User: The target is the molybdopterin-dependent oxidoreductase-like protein of Antricoccus suffuscus, possibly a single domain of it.

Target sequence: MYGAWQPGVTFALGELDPNFGNNPAVLTTVAGHLALVVPADTTILRDVWDVRRIDVSVSAAQPVTAAPGSLVVDNGSRTATLSAQQLASLPQQSQQVAFSAGGAPETHTEAGPTLRDVLSAAGLWPLSTTSVTAVGSDGYAAAVTPAEATLGGRPLLISLREDGQPLAQPRLITKGDIKGGRYVSNTVVLDVATKPLF

Starting nanobody, numbered sequentially along the chain: QVQLVESGGGLVQAGGSLRLSCAASGFTSDKYVTHWYRQAPGKEREWVAAIDVDLGLIHYADSVKGRFTISRDNAKNTVYLQMNSLKPEDTAVYYCNVYEFLDDVLYDEYWGQGTQVTVSS

Backbone model:
Amino acid sequence: MYGAWQPGVTFALGELDPNFGNNPAVLTTVAGHLALVVPADTTILRDVWDVRRIDVSVSAAQPVTAAPGSLVVDNGSRTATLSAQQLASLPQQSQQVAFSAGGAPETHTEAGPTLRDVLSAAGLWPLSTTSVTAVGSDGYAAAVTPAEATLGGRPLLISLREDGQPLAQPRLITKGDIKGGRYVSNTVVLDVATKPLF
Amino acid sequence: QVQLVESGGGLVQAGGSLRLSCAASGFTSDKYVTHWYRQAPGKEREWVAAIDVDLGLIHYADSVKGRFTISRDNAKNTVYLQMNSLKPEDTAVYYCNVYEFLDDVLYDEYWGQGTQVTVSS
């Protein structure tokens, strides 16, 4: 088996945090070389042999005033706004989620489109999307990656309903996270980042 | 008062066809999204298809793409689900669901009573 040398793999920092994320990625040494291993992924495609560089990026996205239930999708050069009706017209998924916030876990049923279908509806899904930052109306934000849904097998949902009740604004759902730190309430902006693939 | 009434269910052999209808009345808004869901015994409710005529949007679950067609007759305020090439795994109670929008805000959702579809092998 070849150690797959895959330059340019991307993680959300909240995905990796052992206290509330769901992906125990490990830096280790293999044959005298630094390697990143992601044993919780469903594939080896985010494993990196001979790590040479780690880039850290932060989103500068700010909340915007949005029509009730709408969602702005922005990649820095284009902006699309999805109305609440457009979001409700997308394929709907239902997930039961549970997390702990300093005590007993709470269980909720969340329903809405996947992040992938939202990005596709906005026409802003580039060939090499690296990350998406969800920004709440109060400025709280969390990052996710398309890779954690696809290669990591950890579904990402833009919820429109919680426990059978309409949400005033969508909520980001990161099922499988230990805590709810990436469940961005009242999401108004998705800030889409891309990188050249090589 | 909002009413959703499904009809057109029944027993059909595998490979056969059925057309389900969802007749709607009592909405105060002209902006709503109609969905079909189904629930087999002992399983969770599964999303099947969506239509929004106002926005011109139609979507299908992967399990039914190419076999099912959703459409709407605005004159009768009725949504149809044409189900072709039926399989035993399509056996379920089929529910019509509507999201109603008031002033561009998701106001509430409504459910029909369901119609049974049974596909024999």

Model: All structures and binding effects here are computed, not measured.

User: Does Y99L, in CDR3, make this nanobody a weaker binder?

Model: No, a stronger one by prediction, so this variant becomes the current lead. Tyr99 rests against the target's Ala88 and Arg161, whereas leucine only grazes them. In the binder, Tyr107 takes over from Leu106 against the target's Pro166, and Glu109 loses its packing on Arg161. A smaller nonpolar side chain may fit better here, though the contacts alone don't explain the gain.

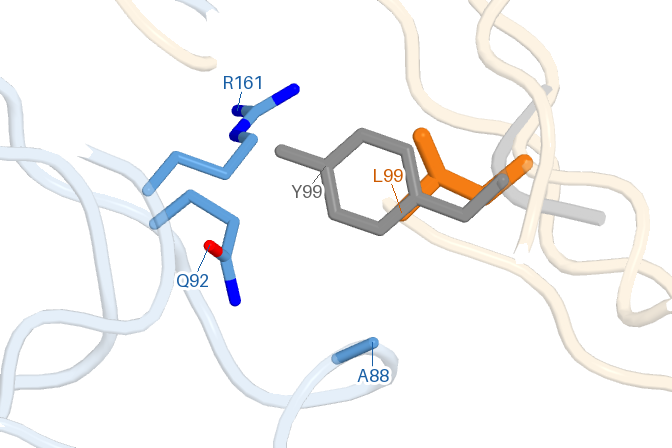
Y99L beside the target's Ala88, Gln92 and Arg161, with the old side chain gray, the new one orange and target residues blue. The close-ups each come from a single predicted structure, whose polar contacts are dashed; the text counts only contacts that most of the models share.

User: Does V105P, also in CDR3, do anything to binding at all?

Model: Yes, it strengthens predicted binding and is carried forward. Valine lies against the target's Pro68 and Gly69, while proline makes no consistent contact in this model. The binder's Val33 also leaves the target's Ser89. These losses leave the improvement unexplained.

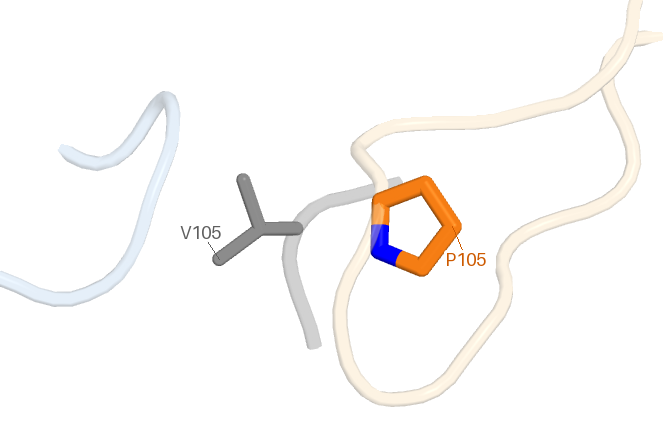
V105P, with the old binder laid onto the new pose and no target residue close enough to draw.

User: Say whether L55M, in CDR2, hurts or helps.

Model: It hurts predicted binding badly, so Leu55 stays. Leucine touches both Gln85 and Gln86 on a target helix, but methionine keeps only Gln86. The binder's Asp52 and Leu57 also lose their hydrogen bond and packing, respectively, with the target's Ser89. New contacts from the binder's Val33 and Pro105 don't compensate. Leucine's compact, branched shape probably helps seat CDR2 against the helix.

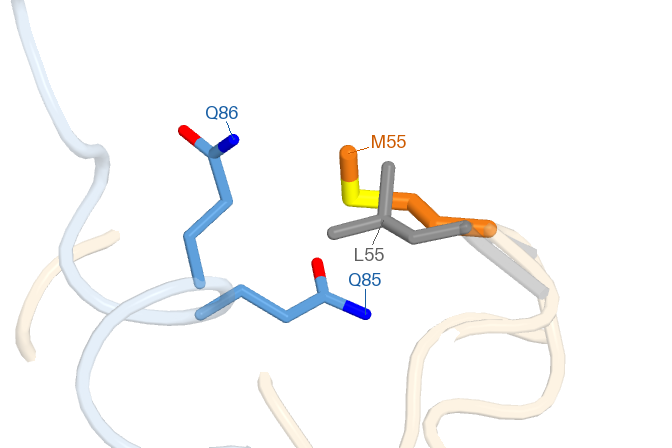
L55M beside the target's Gln85 and Gln86.

User: What consequence does Y107F, in CDR3, have for binding?

Model: Predicted binding becomes stronger, and this variant is now the current lead. Tyrosine reaches only the target's Pro166, while phenylalanine adds Leu160 and Arg161. Without the hydroxyl, the ring plausibly settles better against these residues' nonpolar parts. Elsewhere in the binder, Pro105 gains the target's Pro68 and Gly69, Val33 regains Ser89, and Asp52 loses its packing on Gln85.

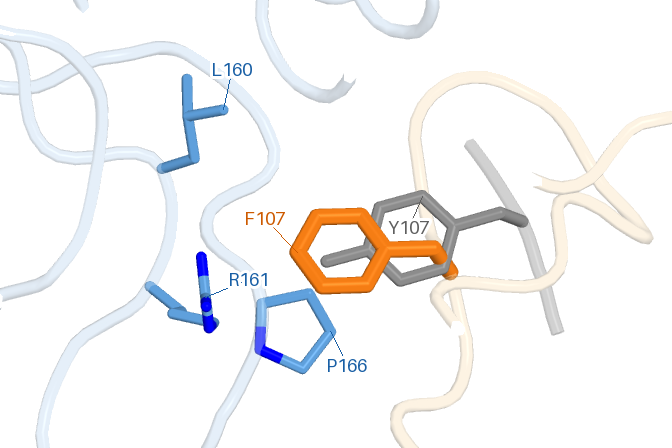
Y107F beside the target's Leu160, Arg161 and Pro166.

User: Does D52E, in CDR2, make it a weaker binder?

Model: Yes, weaker in the prediction, so Asp52 is retained. Aspartate hydrogen-bonds to the target's Gln85 and Ser89, whereas glutamate merely leans on Ser89. The binder's Asp54 and Leu55 lose Gln85 too, although Leu57 and His59 each gain a contact. The charge is the same, so the extra carbon probably puts the carboxylate out of position.

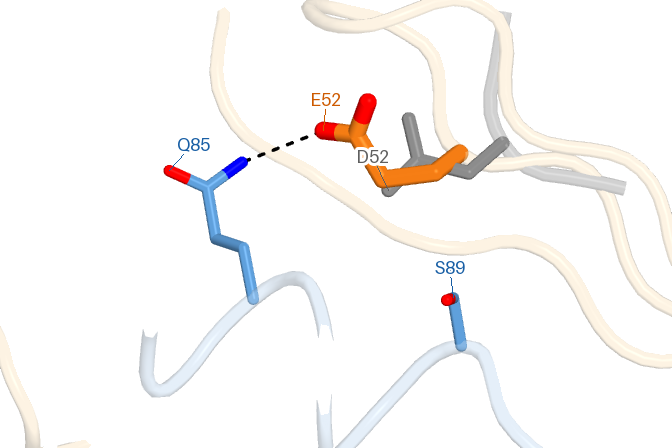
D52E beside the target's Gln85 and Ser89.

User: Does L106I, in CDR3, affect binding at all?

Model: Not really, it's predicted to be neutral, and the current lead stands. Leucine sits against the target's Pro166 and Ala168, while isoleucine has no lasting contact. Those contacts therefore seem dispensable.

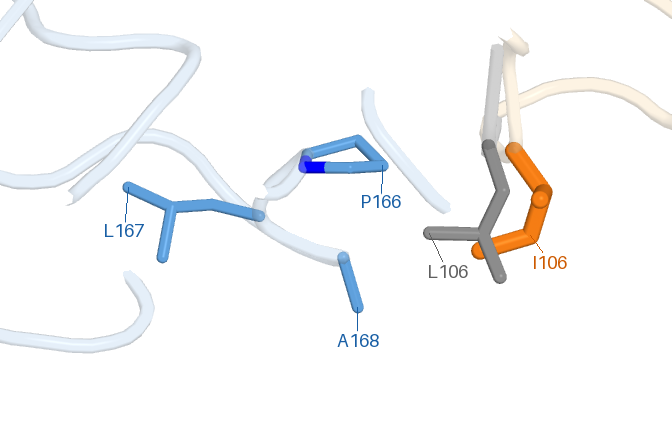
L106I beside the target's Pro166, Leu167 and Ala168.

User: Does K31P, in CDR1, hurt or help?

Model: Neither, according to the prediction, so Lys31 stays. Both side chains only brush the target's Gln85. The binder's Asp52 gains packing there, while its Pro105 and Phe107 shed some contacts. Position 31 appears too peripheral for its charge to matter much.

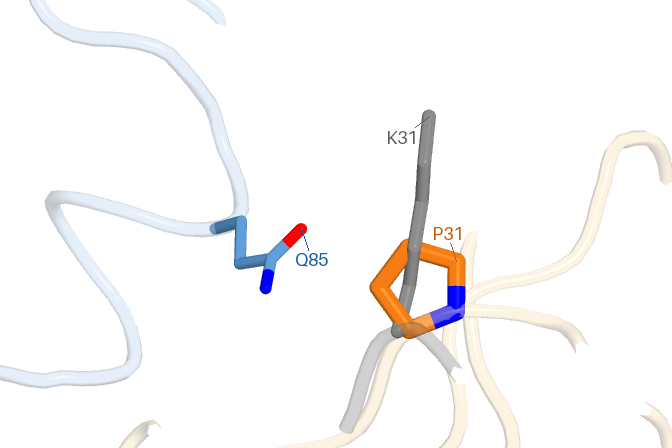
K31P beside the target's Gln85.

User: What consequence does D54S, in CDR2, have?

Model: Essentially none; predicted binding is unchanged, and the mutation isn't kept. Serine hydrogen-bonds to the target's Gln85 as aspartate does, and the binder's Asp52 adds packing on that residue. A small polar group seems sufficient, even without a charge.

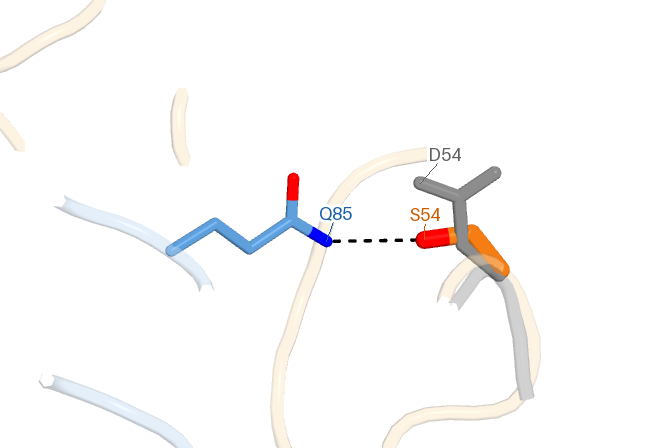
D54S beside the target's Gln85.

User: Does L99E weaken the binder?

Model: Yes, it is predicted to be far weaker, so Leu99 remains. In the current lead, leucine rests on the target's Ala88. With glutamate, the nanobody adopts a different pose, and this position meets the target's Leu127 instead. Burying a charge beside Ala88 is probably costly, even with the target's Arg161 nearby.

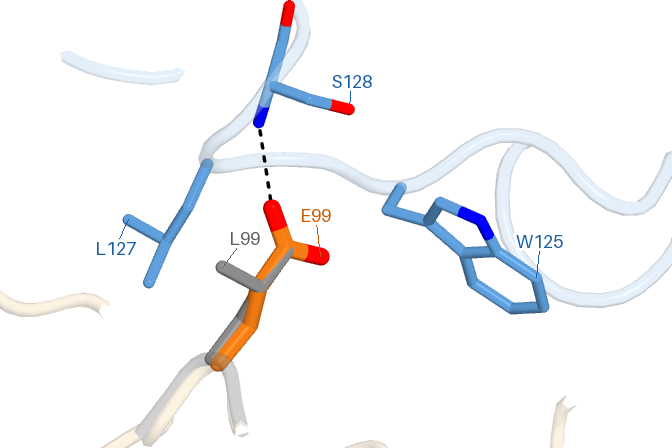
L99E near the target's Trp125, Leu127 and Ser128, with the old binder laid onto the new pose.

User: Does D54T do anything to binding?

Model: Not really, the prediction is neutral, and Asp54 stays. Threonine preserves the hydrogen bond to the target's Gln85, and the binder's Asp52 again gains packing there. Aspartate, serine and threonine all offer a short polar side chain, which appears to be what this position needs.

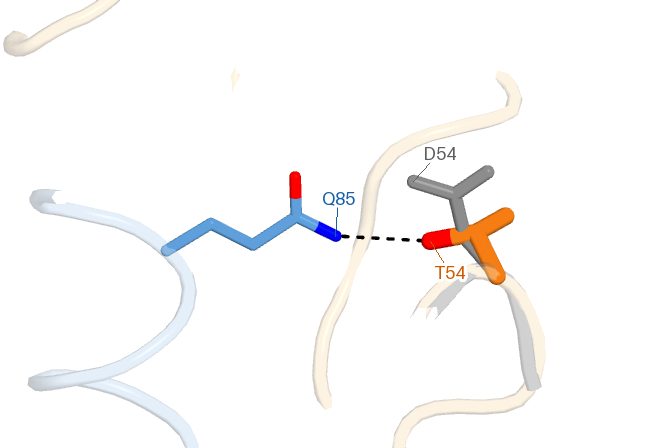
D54T beside the target's Gln85.

User: Say whether L55W hurts or helps.

Model: It hurts predicted binding, though less than methionine does, and is dropped. Tryptophan scarcely reaches the target's Gln85 and Gln86, both of which leucine packs against. The binder's Asp52 and Leu57 again lose the target's Ser89, and Phe107 loses Leu160. Both replacements disturb the same neighbors, suggesting that shape matters here beyond hydrophobicity.

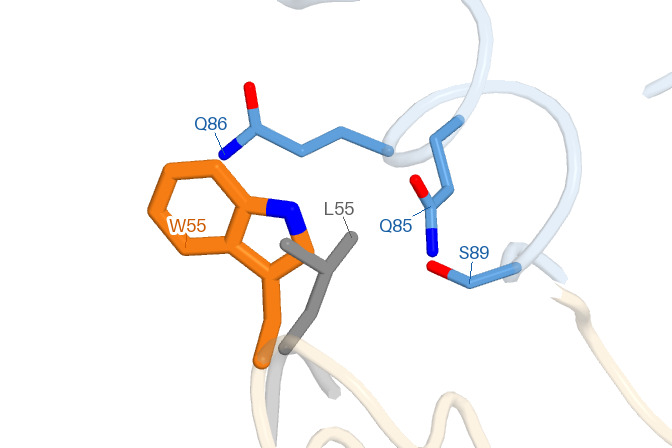
L55W beside the target's Gln85, Gln86 and Ser89.

User: What consequence does L99I have?

Model: Predicted binding is about the same, so the current lead holds. Isoleucine covers the target's Ala88 just as leucine does. The binder's Leu106 loses the target's Pro166 and Ala168, and Glu109 loses packing on Arg161, at little apparent cost. Either medium-sized aliphatic residue seems to suit this spot.

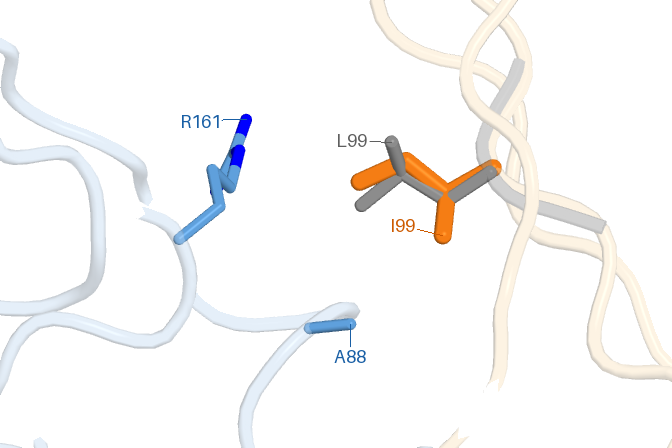
L99I beside the target's Ala88 and Arg161.

User: Does P105L make it a weaker binder?

Model: No, modelled binding is essentially unchanged, and Pro105 is kept. In the current lead, proline touches the target's Pro68, Gly69 and Ala168. Leucine holds none of them steadily, although the binder's Leu106 picks up Pro68. Neither these contacts nor proline's rigidity seems essential, so its earlier advantage over valine remains unexplained.

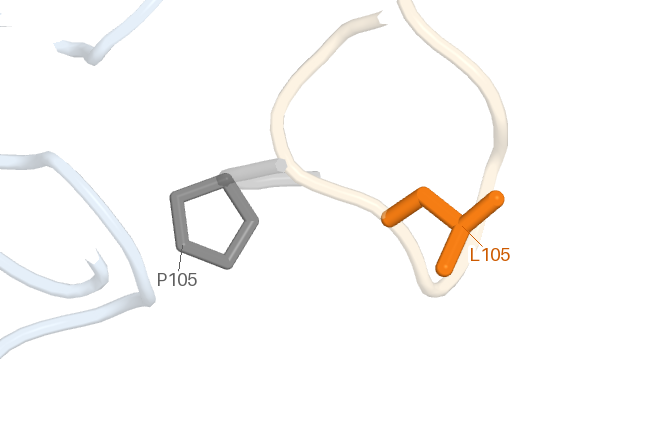
P105L, with the old binder laid onto the new pose and no target residue near enough to show.

User: Does A50Y, in CDR2, do anything to binding at all?

Model: Yes, it greatly weakens predicted binding, so Ala50 stays. Alanine only skims the target's Ser89. With tyrosine, no reliable pose emerges, so its contacts can't be read. A likely explanation is that the large ring has no room between binder and target.

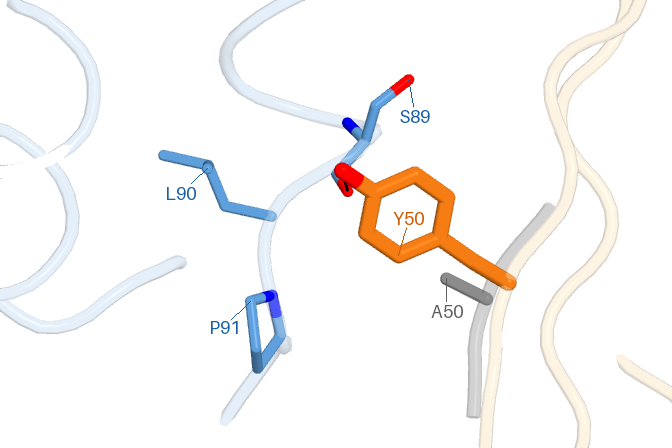
A50Y beside the target's Ser89, Leu90 and Pro91.

User: Does F101I, in CDR3, hurt or help?

Model: Neither, by prediction, and Phe101 stays. Phenylalanine spans the target's Ala84, Gln85 and Ala88, while isoleucine keeps only Gln85. The binder's Pro105 loses its contacts, but Lys31 gains the target's Gln85 and Leu106 gains Pro68. An aromatic ring seems optional here.

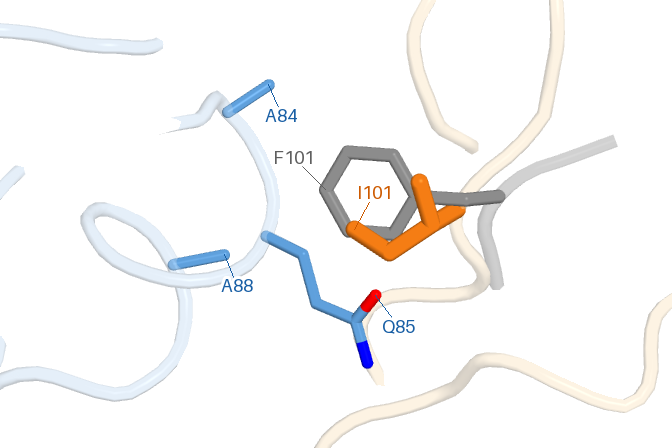
F101I beside the target's Ala84, Gln85 and Ala88.

User: Which design comes out best overall?

Model: The one carrying Y99L, V105P and Y107F, all in CDR3. It is predicted to bind far better than the starting nanobody, and its interface is modelled with confidence.

Final sequence: QVQLVESGGGLVQAGGSLRLSCAASGFTSDKYVTHWYRQAPGKEREWVAAIDVDLGLIHYADSVKGRFTISRDNAKNTVYLQMNSLKPEDTAVYYCNVLEFLDDPLFDEYWGQGTQVTVSS

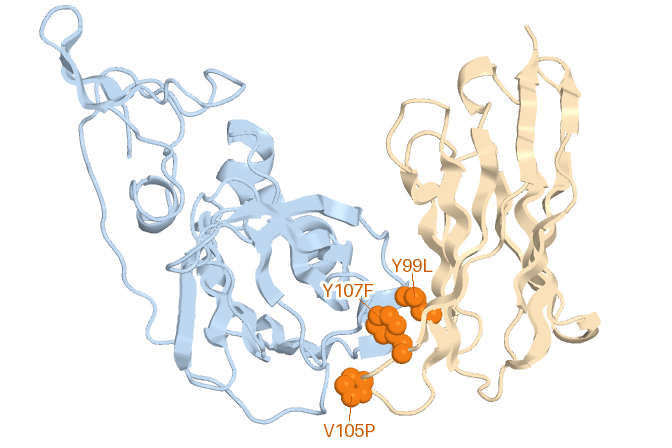
The whole final complex, with the target pale blue, the binder pale orange and side chains that differ from the start as orange spheres.

User: What does this target want from a binder?

Model: The predictions favor a close fit around the target's helix from Ala84 to Ser89. On the binder, that means a short aspartate at 52 to hydrogen-bond with Gln85 and Ser89, leucine at 55, a small polar residue at 54 and little bulk at 50. Against the target's Ala88, they favor leucine or isoleucine at binder position 99. At 107, phenylalanine is preferred to tyrosine for covering the target's Leu160, Arg161 and Pro166.

The modelled interface also includes the binder's Val33, His35, Trp47, Leu57 and His59 along the target's Ala88 to Gln92, and a salt bridge from the binder's Glu109 to the target's Arg161. These positions aren't varied, so their importance is untested. Binder positions 31, 101 and 106 each tolerate the one substitution tried, and 105 does about as well with leucine as with proline.

The predictions argue against glutamate at binder position 99, a longer acid at 52, methionine or tryptophan at 55, and a bulky ring at 50.